Fitting a nanobody to a stage 0 sporulation protein A homolog

A binder at this site has to cover greasy side chains without stranding the polar groups among them. The target, a stage 0 sporulation protein A homolog from Eubacteriales, presents leucines, isoleucines and valines on a helix, a strand and nearby loops, mixed with charged side chains and backbone groups that need partners. Burying nonpolar surface generally pays, whereas taking a polar group out of water has a cost that a well-placed hydrogen bond must repay.

The target sequence, possibly one domain of the full protein: MEDSKISVLIADDNKEFCSILNDYLLNQKDIVVTGIAKDGREALQLIQERKPDLVVLDIIMPHLDGLGVLEQLNTLDIEKIPRVIILVRV

The starting binder, a 124-residue nanobody (VHH): QVQLQESGGGLVQTGGSLRLSCKASGRTSNLELMAWSRQAPGKQREFVASIMVGDGYTYYSGSVKGRFTVSRDNAKETVYLQMNDLKPEDSAVYYCAAFEQYYDSSGYRRNSYWGRGTQVTVSS

Computed backbone of the complex, before any changes:
Amino acid sequence: MEDSKISVLIADDNKEFCSILNDYLLNQKDIVVTGIAKDGREALQLIQERKPDLVVLDIIMPHLDGLGVLEQLNTLDIEKIPRVIILVRV
Amino acid sequence: QVQLQESGGGLVQTGGSLRLSCKASGRTSNLELMAWSRQAPGKQREFVASIMVGDGYTYYSGSVKGRFTVSRDNAKETVYLQMNDLKPEDSAVYYCAAFEQYYDSSGYRRNSYWGRGTQVTVSS
């Protein structure tokens, strides 16, 4: 009965921000967090494995930045295409 | 589909300034973000600056913050990068990028676009 929840992947290398956002989202009854990626390479791996509905994507990350993730998503042959929310940290 | 064309690169001495432009053409109405990245020989491409099309919010990498300014002219579909106090480590090919996402009759769509780049060379 919970198949209608929105699944979210968080991609950000800031551990404290990720923890705060995860805690906030876990309090929402229609949302589930399916993963937290600390860089762009992990983000792409988890997108393919966990097939989230939504990715909260930071631009500045090690190894592959958020612009690189967006570019790679265009070329991946994935059946479920996540929507992206681009984070700009203040 | 969107086409991006950068201009304004060149050779400049340390401490100098350049202004890069990126003109977007084609179907630009769904653009959400425009950004600048750069790539020096033998290095990975790195983020420089971005601007959100909707509210104009800007973001900068730490290496350029305070020296570079990104801005957008909505009427001309053009993004600028004003680069001040240039250093030799700023030498790179600068790429313009754009991201869009929207729904149409065929479903959810997202695309990213990249320009061909413009060379910036900062001499000592």
């Amino acid at each position: 009965m919970e198949d209608s929840k929105i699944s979210v992947l968080i991609a950000d290398d800031n551990k404290e921000f990720c923890s705060i956002l995860n805690d906030y989202l876990l309090n929402q009854k229609d949302i589930v967090v399916t993963g937290i990626a600390k860089d762009g390479r992990e983000a792409l791996q988890l997108i393919q494995e966990r097939k989230p509905d939504l990715v909260v994507l930071d631009i500045i990350m090690p190894h592959l930045d958020g612009l690189g993730v967006l570019e790679q998503l265009n070329t991946l042959d994935i059946e479920k295409i996540p929507r992206v929310i681009i984070l700009v940290r203040v | 589909q969107v086409q991006l064309q950068e201009s304004g690169g060149g050779l400049v001495q340390t401490g100098g300034s350049l202004r890069l432009s990126c003109k977007a053409s084609g179907r630009t109405s769904n653009l959400e973000l425009m950004a600048w990245s750069r790539q020096a020989p033998g290095k990975q491409r790195e983020f420089v600056a971005s601007i959100m099309v909707g509210d104009g919010y800007t973001y900068y990498s730490g290496s350029v913050k305070g020296r570079f300014t990104v801005s957008r002219d909505n009427a001309k579909e053009t993004v600028y990068l004003q680069m001040n106090d240039l250093k030799p480590e700023d030498s790179a090919v600068y790429y313009c990028a754009a991201f869009e996402q929207y729904y149409d009759s065929s479903g959810y769509r997202r695309n990213s676009y990249w320009g061909r780049g413009t060379q910036v060379t900062v001499s000592s």

Every structure and outcome here is a computer prediction of the interface, and none is a laboratory measurement. Numbering runs sequentially along each chain, with no antibody scheme. Each design makes one swap in the binder and is compared with the reference, the best design up to that point, which at first is the starting nanobody.

Design 1. S112->L alters a CDR3 serine that hydrogen bonds to target N74 through both its side chain and its backbone. The design ranks better and becomes the reference. Leucine gives up those bonds and rests against L70 and E71 on the target helix, while binder M52 and Y57 pick up target V88 and V90, respectively. Covering nonpolar helix surface is probably worth more than the exposed hydrogen bonds, although other contacts shift too, and binder R110 loses its bond to the target L73 backbone.

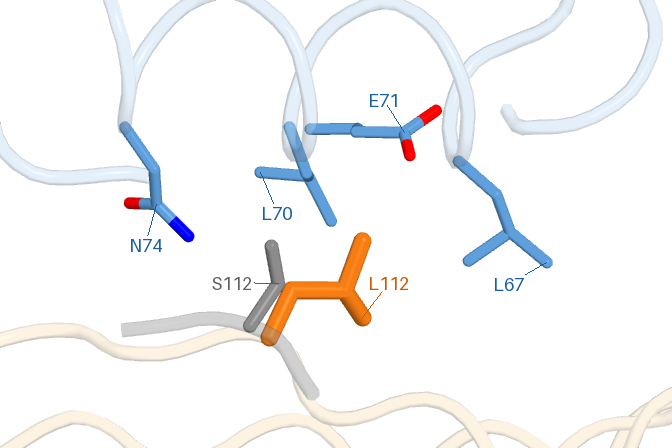
S112->L beside target L67, L70, E71 and N74, with the old side chain in gray, the new one in orange and the target's residues in blue. The close-ups each come from a single predicted structure, whose polar contacts are dashed; the text goes by what most predictions agree on, which may be fewer bonds.

Design 2. F99->Y adds a hydroxyl to a CDR3 ring that sits against target L70 and I86. The modelled interaction gets weaker, so phenylalanine stays. Tyrosine touches the same two residues, but its hydroxyl finds no hydrogen bond on the target. A likely cost is placing a polar group in greasy surroundings without a partner.

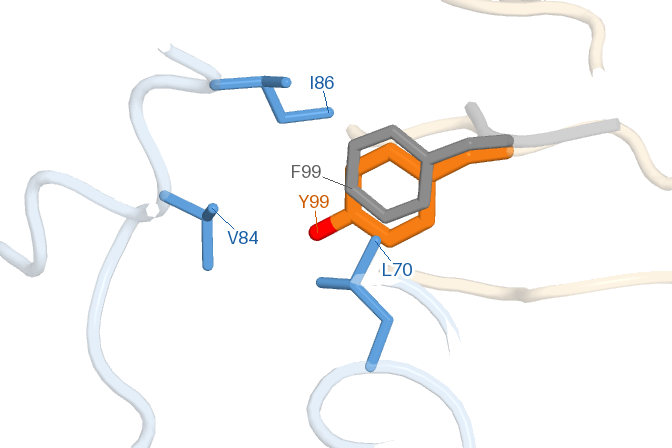
F99->Y with target L70, V84 and I86.

Design 3. Q101->Y replaces a CDR3 glutamine that hydrogen bonds to the backbone of target V84. This design ranks far worse and is dropped. The prediction cannot place it with confidence, so there are no new contacts to interpret. One possibility is that a bulky, rigid ring cannot reach the strand backbone as a slender, flexible amide does.

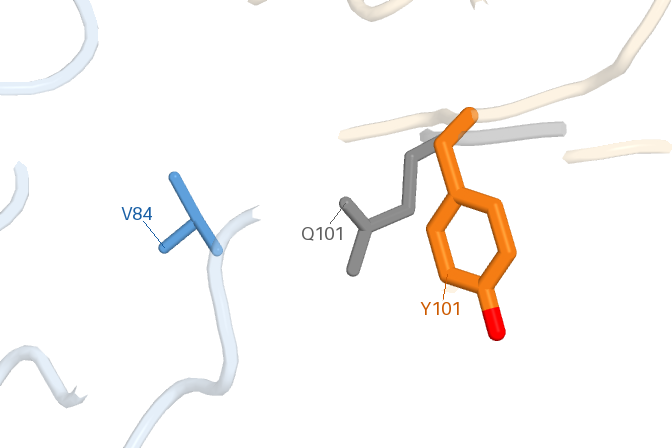
Q101->Y near target V84.

Design 4. M52->Y puts a ring in place of a CDR2 methionine lying against target V88. It underperforms in silico, and methionine remains. Tyrosine keeps the V88 contact and adds a hydrogen bond to the target I86 backbone, but binder Y103 loses target R83 and binder F47 stops packing against target D65. Accommodating the ring may shift the binder enough to outweigh the new bond.

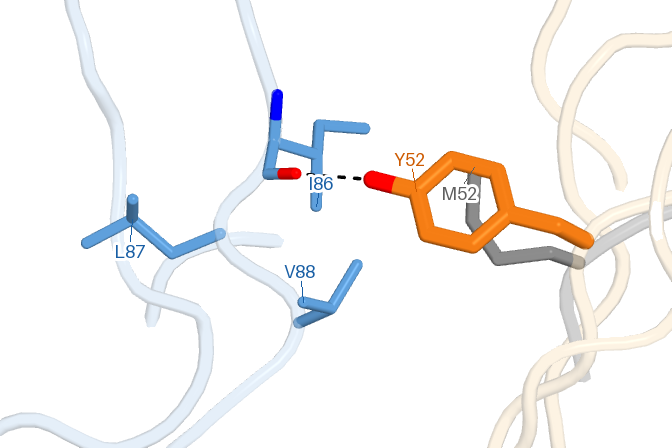
M52->Y alongside target I86, L87 and V88.

Design 5. L112->G removes the side chain that covers target L70 and E71. The modelled interaction becomes much weaker, and the reference stands. Glycine only grazes target N74. Binder F99 trades target I86 for L67, and binder Y103 lets go of target R83. Uncovering the helix and loosening the CDR3 backbone could both contribute.

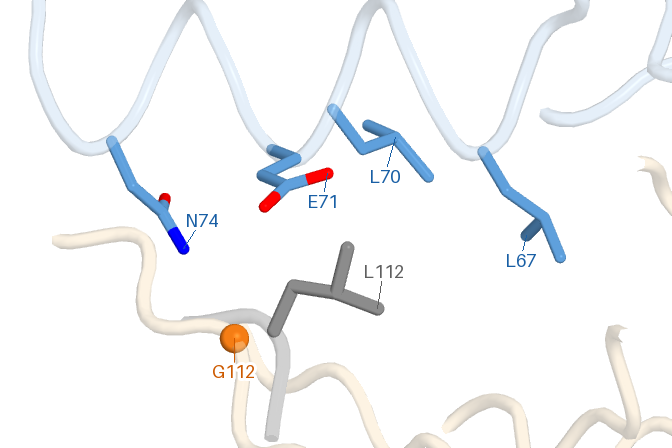
L112->G with target L67, L70, E71 and N74.

Design 6. Q101->D puts a shorter, negatively charged side chain where glutamine bonds to the target V84 backbone. The result ranks worse and is set aside. Aspartate hardly reaches V84, and the hydrogen bond from binder Y103 to target R83 also disappears. Together with design 3, this suggests that the position needs glutamine's reach and its amide, which can donate a hydrogen bond where a carboxylate cannot.

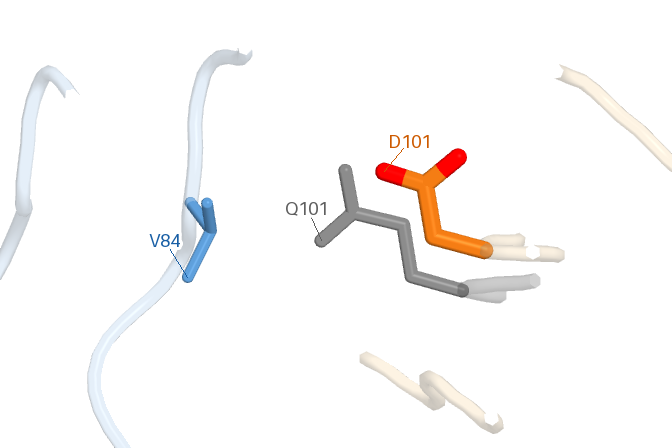
Q101->D next to target V84.

Design 7. L112->N exchanges the leucine on target L70 and E71 for a polar residue of similar size. It underperforms by a wide margin in silico, so leucine is retained. Asparagine still touches both residues and even hydrogen bonds to the L70 backbone, while binder R110 moves its backbone bond from target P82 to L73. Filling the space is apparently not enough. Serine, glycine and asparagine all trail leucine, pointing to a need for nonpolar bulk.

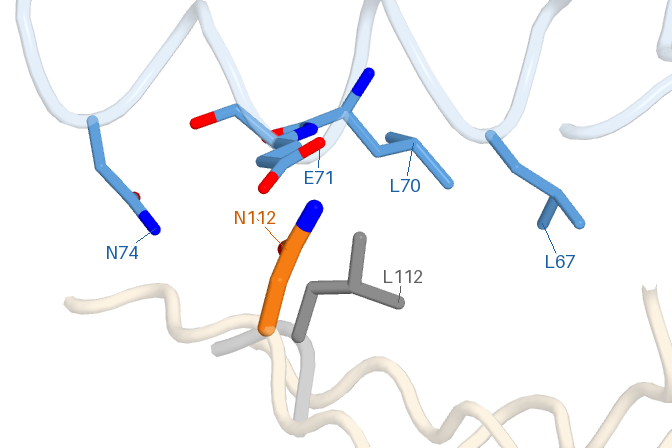
L112->N facing target L67, L70, E71 and N74.

Design 8. N111->H changes a CDR3 residue that only brushes target N74. The ranking is essentially unchanged, and the swap is not carried forward. Histidine lies against N74, and binder L112 gains a backbone bond to N74 and a contact with target L67, while binder F47 loses its packing on target D65. Extra contact at this polar edge seems to buy little.

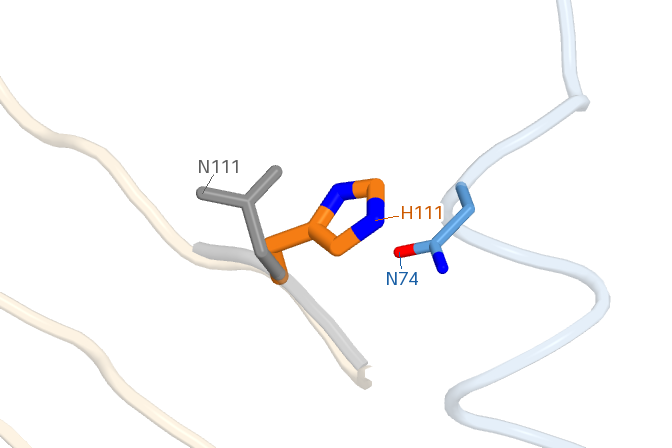
N111->H beside target N74.

Design 9. Y108->F takes the hydroxyl off a CDR3 ring that rests on target I81 and R83. The design performs on a par with the reference, which keeps its tyrosine. Phenylalanine makes both contacts, so the hydroxyl looks dispensable. Binder Y103 loses target R83 and binder L33 loses target I86, while binder Q101 gains packing on target V84, with no clear net effect.

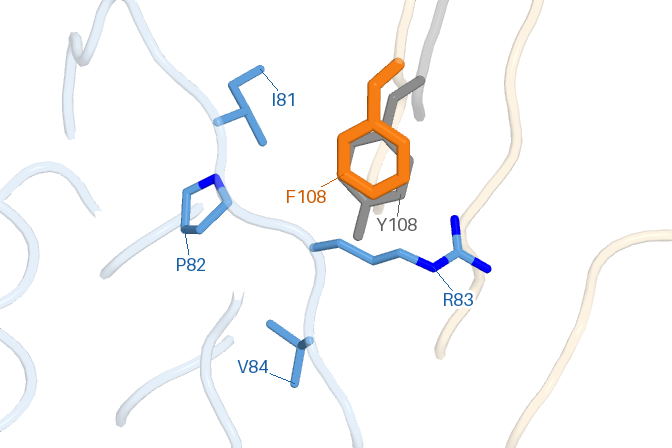
Y108->F with target I81, P82, R83 and V84.

Design 10. Y57->A cuts a CDR2 tyrosine that touches target V88 and V90 down to a methyl group. It outperforms the reference in silico and takes its place, with L112 carried along. Alanine makes no lasting contact with the target, and the only gain is binder Y108 against target P82. The contacts do not readily explain this result. Perhaps the large ring was hindering the fit of the rest of the binder.

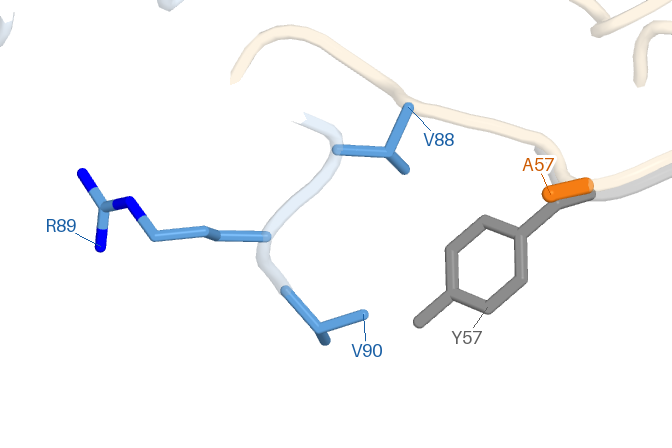
Y57->A near target V88, R89 and V90.

Design 11. Y103->I replaces a CDR3 tyrosine that, in the current reference, makes only glancing contact with target R83. The modelled interaction holds steady, and tyrosine stays. Isoleucine settles against R83, while binder Y108 loses target P82. Since two quite different side chains do about equally well, this position appears fairly tolerant.

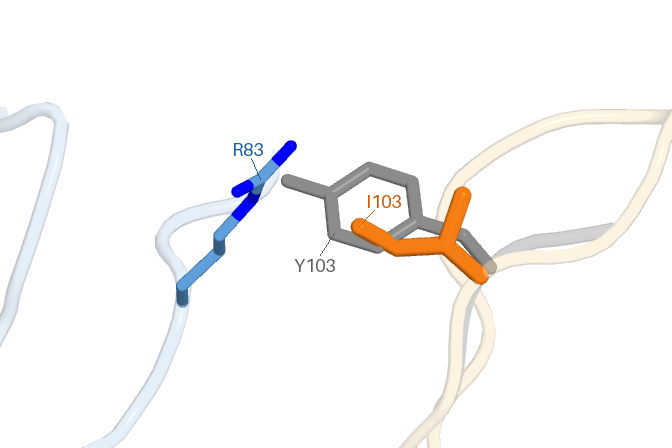
Y103->I next to target R83.

Design 12. Y108->T shrinks the residue that now spans target I81, P82 and R83. The design ranks worse and is discarded. Threonine reaches only I81, and a new salt bridge between binder E32 and target R83 does not make up the difference. Given that phenylalanine was tolerated, the useful feature is probably the broad ring, which can cover several residues at once.

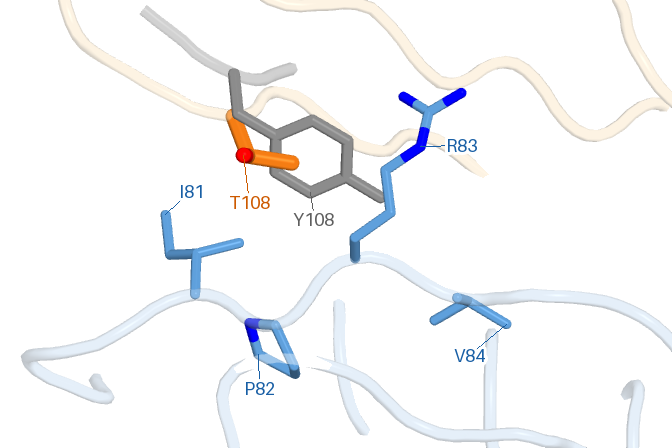
Y108->T with target I81, P82, R83 and V84.

Design 13. L112->I substitutes an isomer for the leucine on target L70 and E71. The two rank about level, so the reference is unchanged. Isoleucine keeps both contacts and adds target L67, and binder W114 gains packing on target E71 as binder F47 loses it on target D65. This supports the idea that a sizeable nonpolar side chain matters here more than its exact branching.

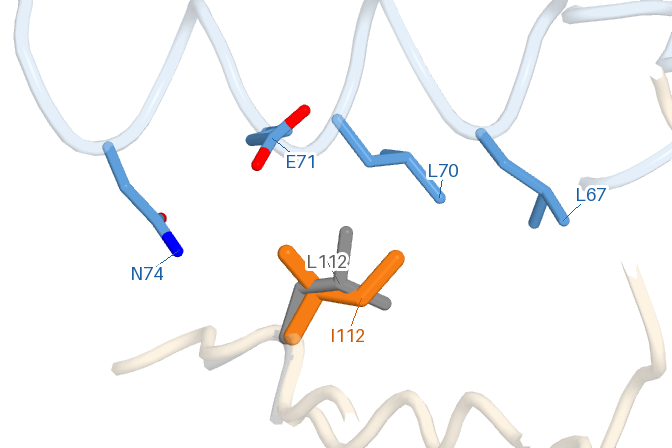
L112->I against target L67, L70, E71 and N74.

Design 14. S50->R places a long, positively charged side chain at a CDR2 position where serine just skims target I59. The modelled interaction weakens sharply, and serine is kept. Arginine hydrogen bonds to the target L87 backbone, but binder Y59 loses target V88 and R89, and binder F99 loses target I86. There is probably too little room, so arginine makes its bond by displacing more useful neighbours.

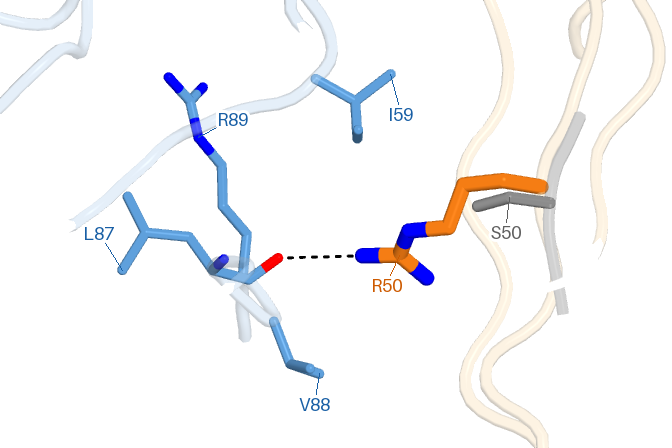
S50->R among target I59, L87, V88 and R89.

Design 15. R110->P changes a CDR3 arginine that leans on target L73 and hydrogen bonds to the target P82 backbone. The modelled interaction gets stronger, and this becomes the reference, retaining L112 and A57. Proline gives up both contacts and nestles against target I81, while binder F99 extends to target V84. A compact nonpolar ring may suit this spot better than a flexible charge, and proline may also hold the loop in a favorable shape.

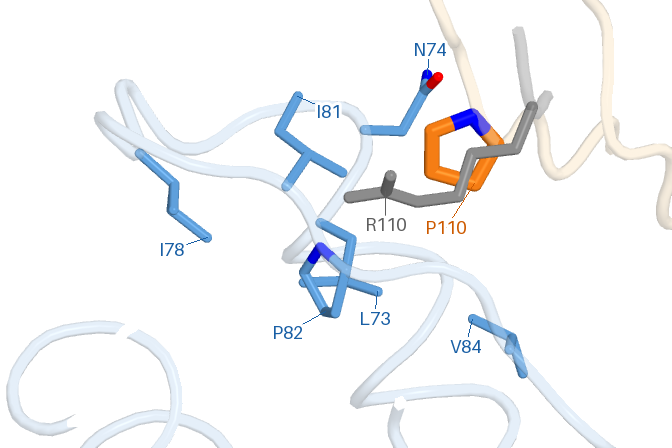
R110->P with target L73, N74, I78, I81, P82 and V84.

Design 16. E32->A trims a CDR1 glutamate that has only marginal contact with target V84 and I86. The design underperforms in silico and goes no further. Alanine has no persistent target contact. Binder F47 loses its backbone bond to target D65, binder Q101 loses packing on target V84, and binder Y108 switches its hydrogen bond from the target P82 backbone to that of V84. The glutamate may help position its neighbours, though its own contacts do not explain the decline.

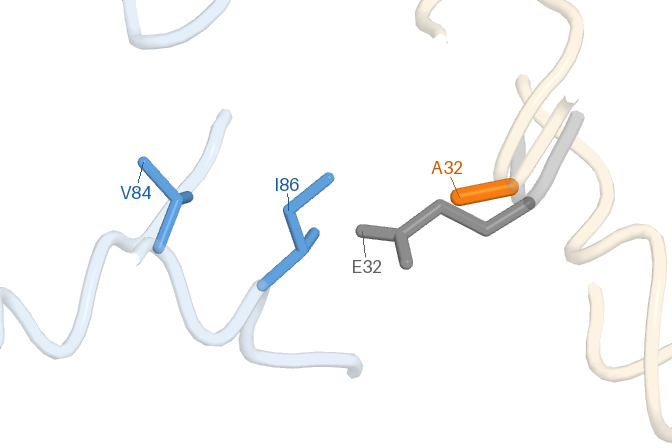
E32->A near target V84 and I86.

Design 17. F99->Y is tried on the current reference, where phenylalanine touches target L70, V84 and I86. As in design 2, it ranks worse, and phenylalanine remains. Tyrosine holds L70 and I86 but loses V84, and binder Y103 parts from target R83. The same outcome in two backgrounds strengthens the inference that this patch prefers a fully nonpolar ring.

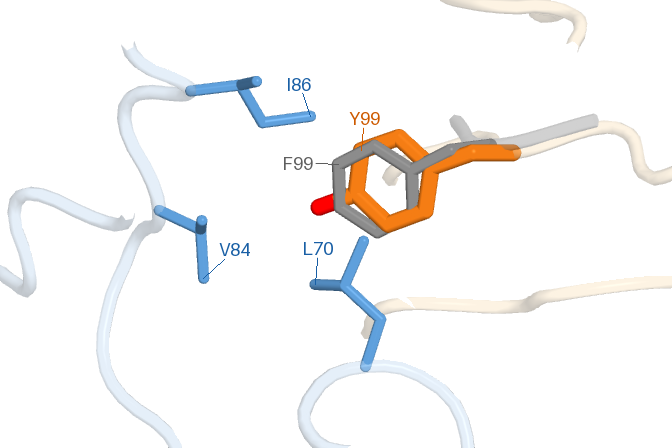
F99->Y in the later reference, with target L70, V84 and I86.

Design 18. R109->N removes the charge from a CDR3 residue with no regular target contact. The ranking barely moves, and arginine is left in place. Asparagine also stays clear of the target, which probably explains the indifference. Elsewhere, binder Y108 gains a bond to the target V84 backbone and binder W114 touches target L67, while binder Y103 loses target R83.

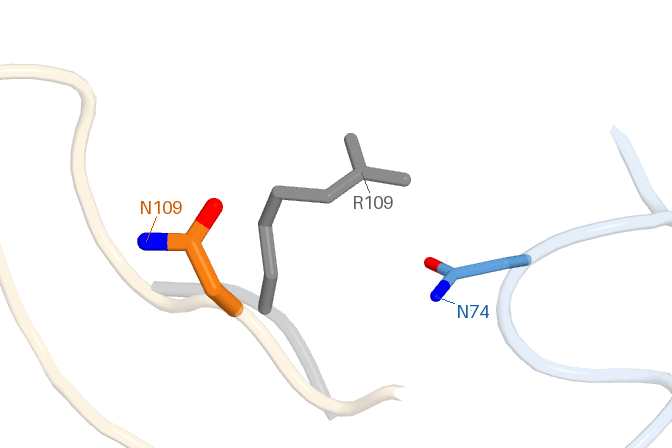
R109->N in the vicinity of target N74.

The best design overall is design 15, which carries S112->L, Y57->A and R110->P. It ranks far better than the starting nanobody, and its interface is predicted with confidence.

Its sequence: QVQLQESGGGLVQTGGSLRLSCKASGRTSNLELMAWSRQAPGKQREFVASIMVGDGATYYSGSVKGRFTVSRDNAKETVYLQMNDLKPEDSAVYYCAAFEQYYDSSGYRPNLYWGRGTQVTVSS

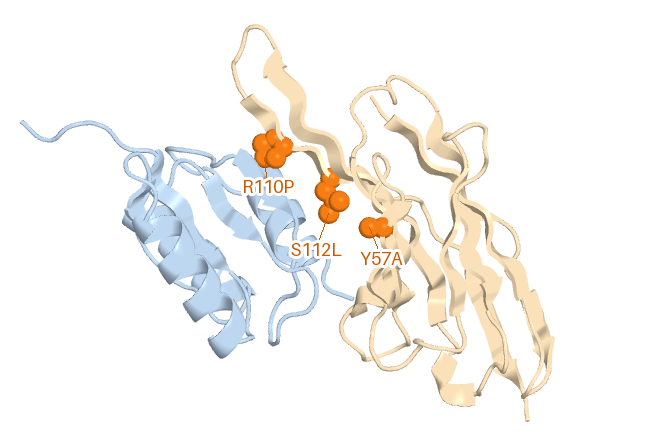
The whole final complex, with the target in pale blue, the binder in pale orange and the side chains that differ from the start as orange spheres.

The predictions favor a binder that covers this target's nonpolar surface and makes a few well-placed polar contacts. In CDR3, they favor leucine or isoleucine at 112 against target L67, L70 and E71, and phenylalanine at 99 against target L70, V84 and I86. Position 108 does best with an aromatic ring over target I81 to R83, position 110 with proline beside target I81, and position 101 with glutamine bonded to the target V84 backbone. Outside CDR3, the preferred residues are a small serine at 50, methionine at 52 against target V88, alanine at 57 and glutamate at 32. Binder positions 103, 109 and 111 each tolerate the one alternative tried.

Other binder residues support the modelled interface but are never swapped, so their preferences are unknown. F47 and Y59 cover target I59 and I60, L33 meets target I86, A35 meets target L67, and R45 and W114 make polar contacts with target E71.

The predictions argue against glycine or polar side chains at binder position 112, a hydroxyl on the ring at 99, tyrosine or aspartate at 101, threonine at 108, alanine at 32, and extra bulk at 50, 52 or 57. A new hydrogen bond is no guarantee of progress: designs 4, 7 and 14 each add one to the target backbone and still rank lower. What the predictions appear to reward is a side chain that matches its patch in size and polarity while leaving its neighbours well seated.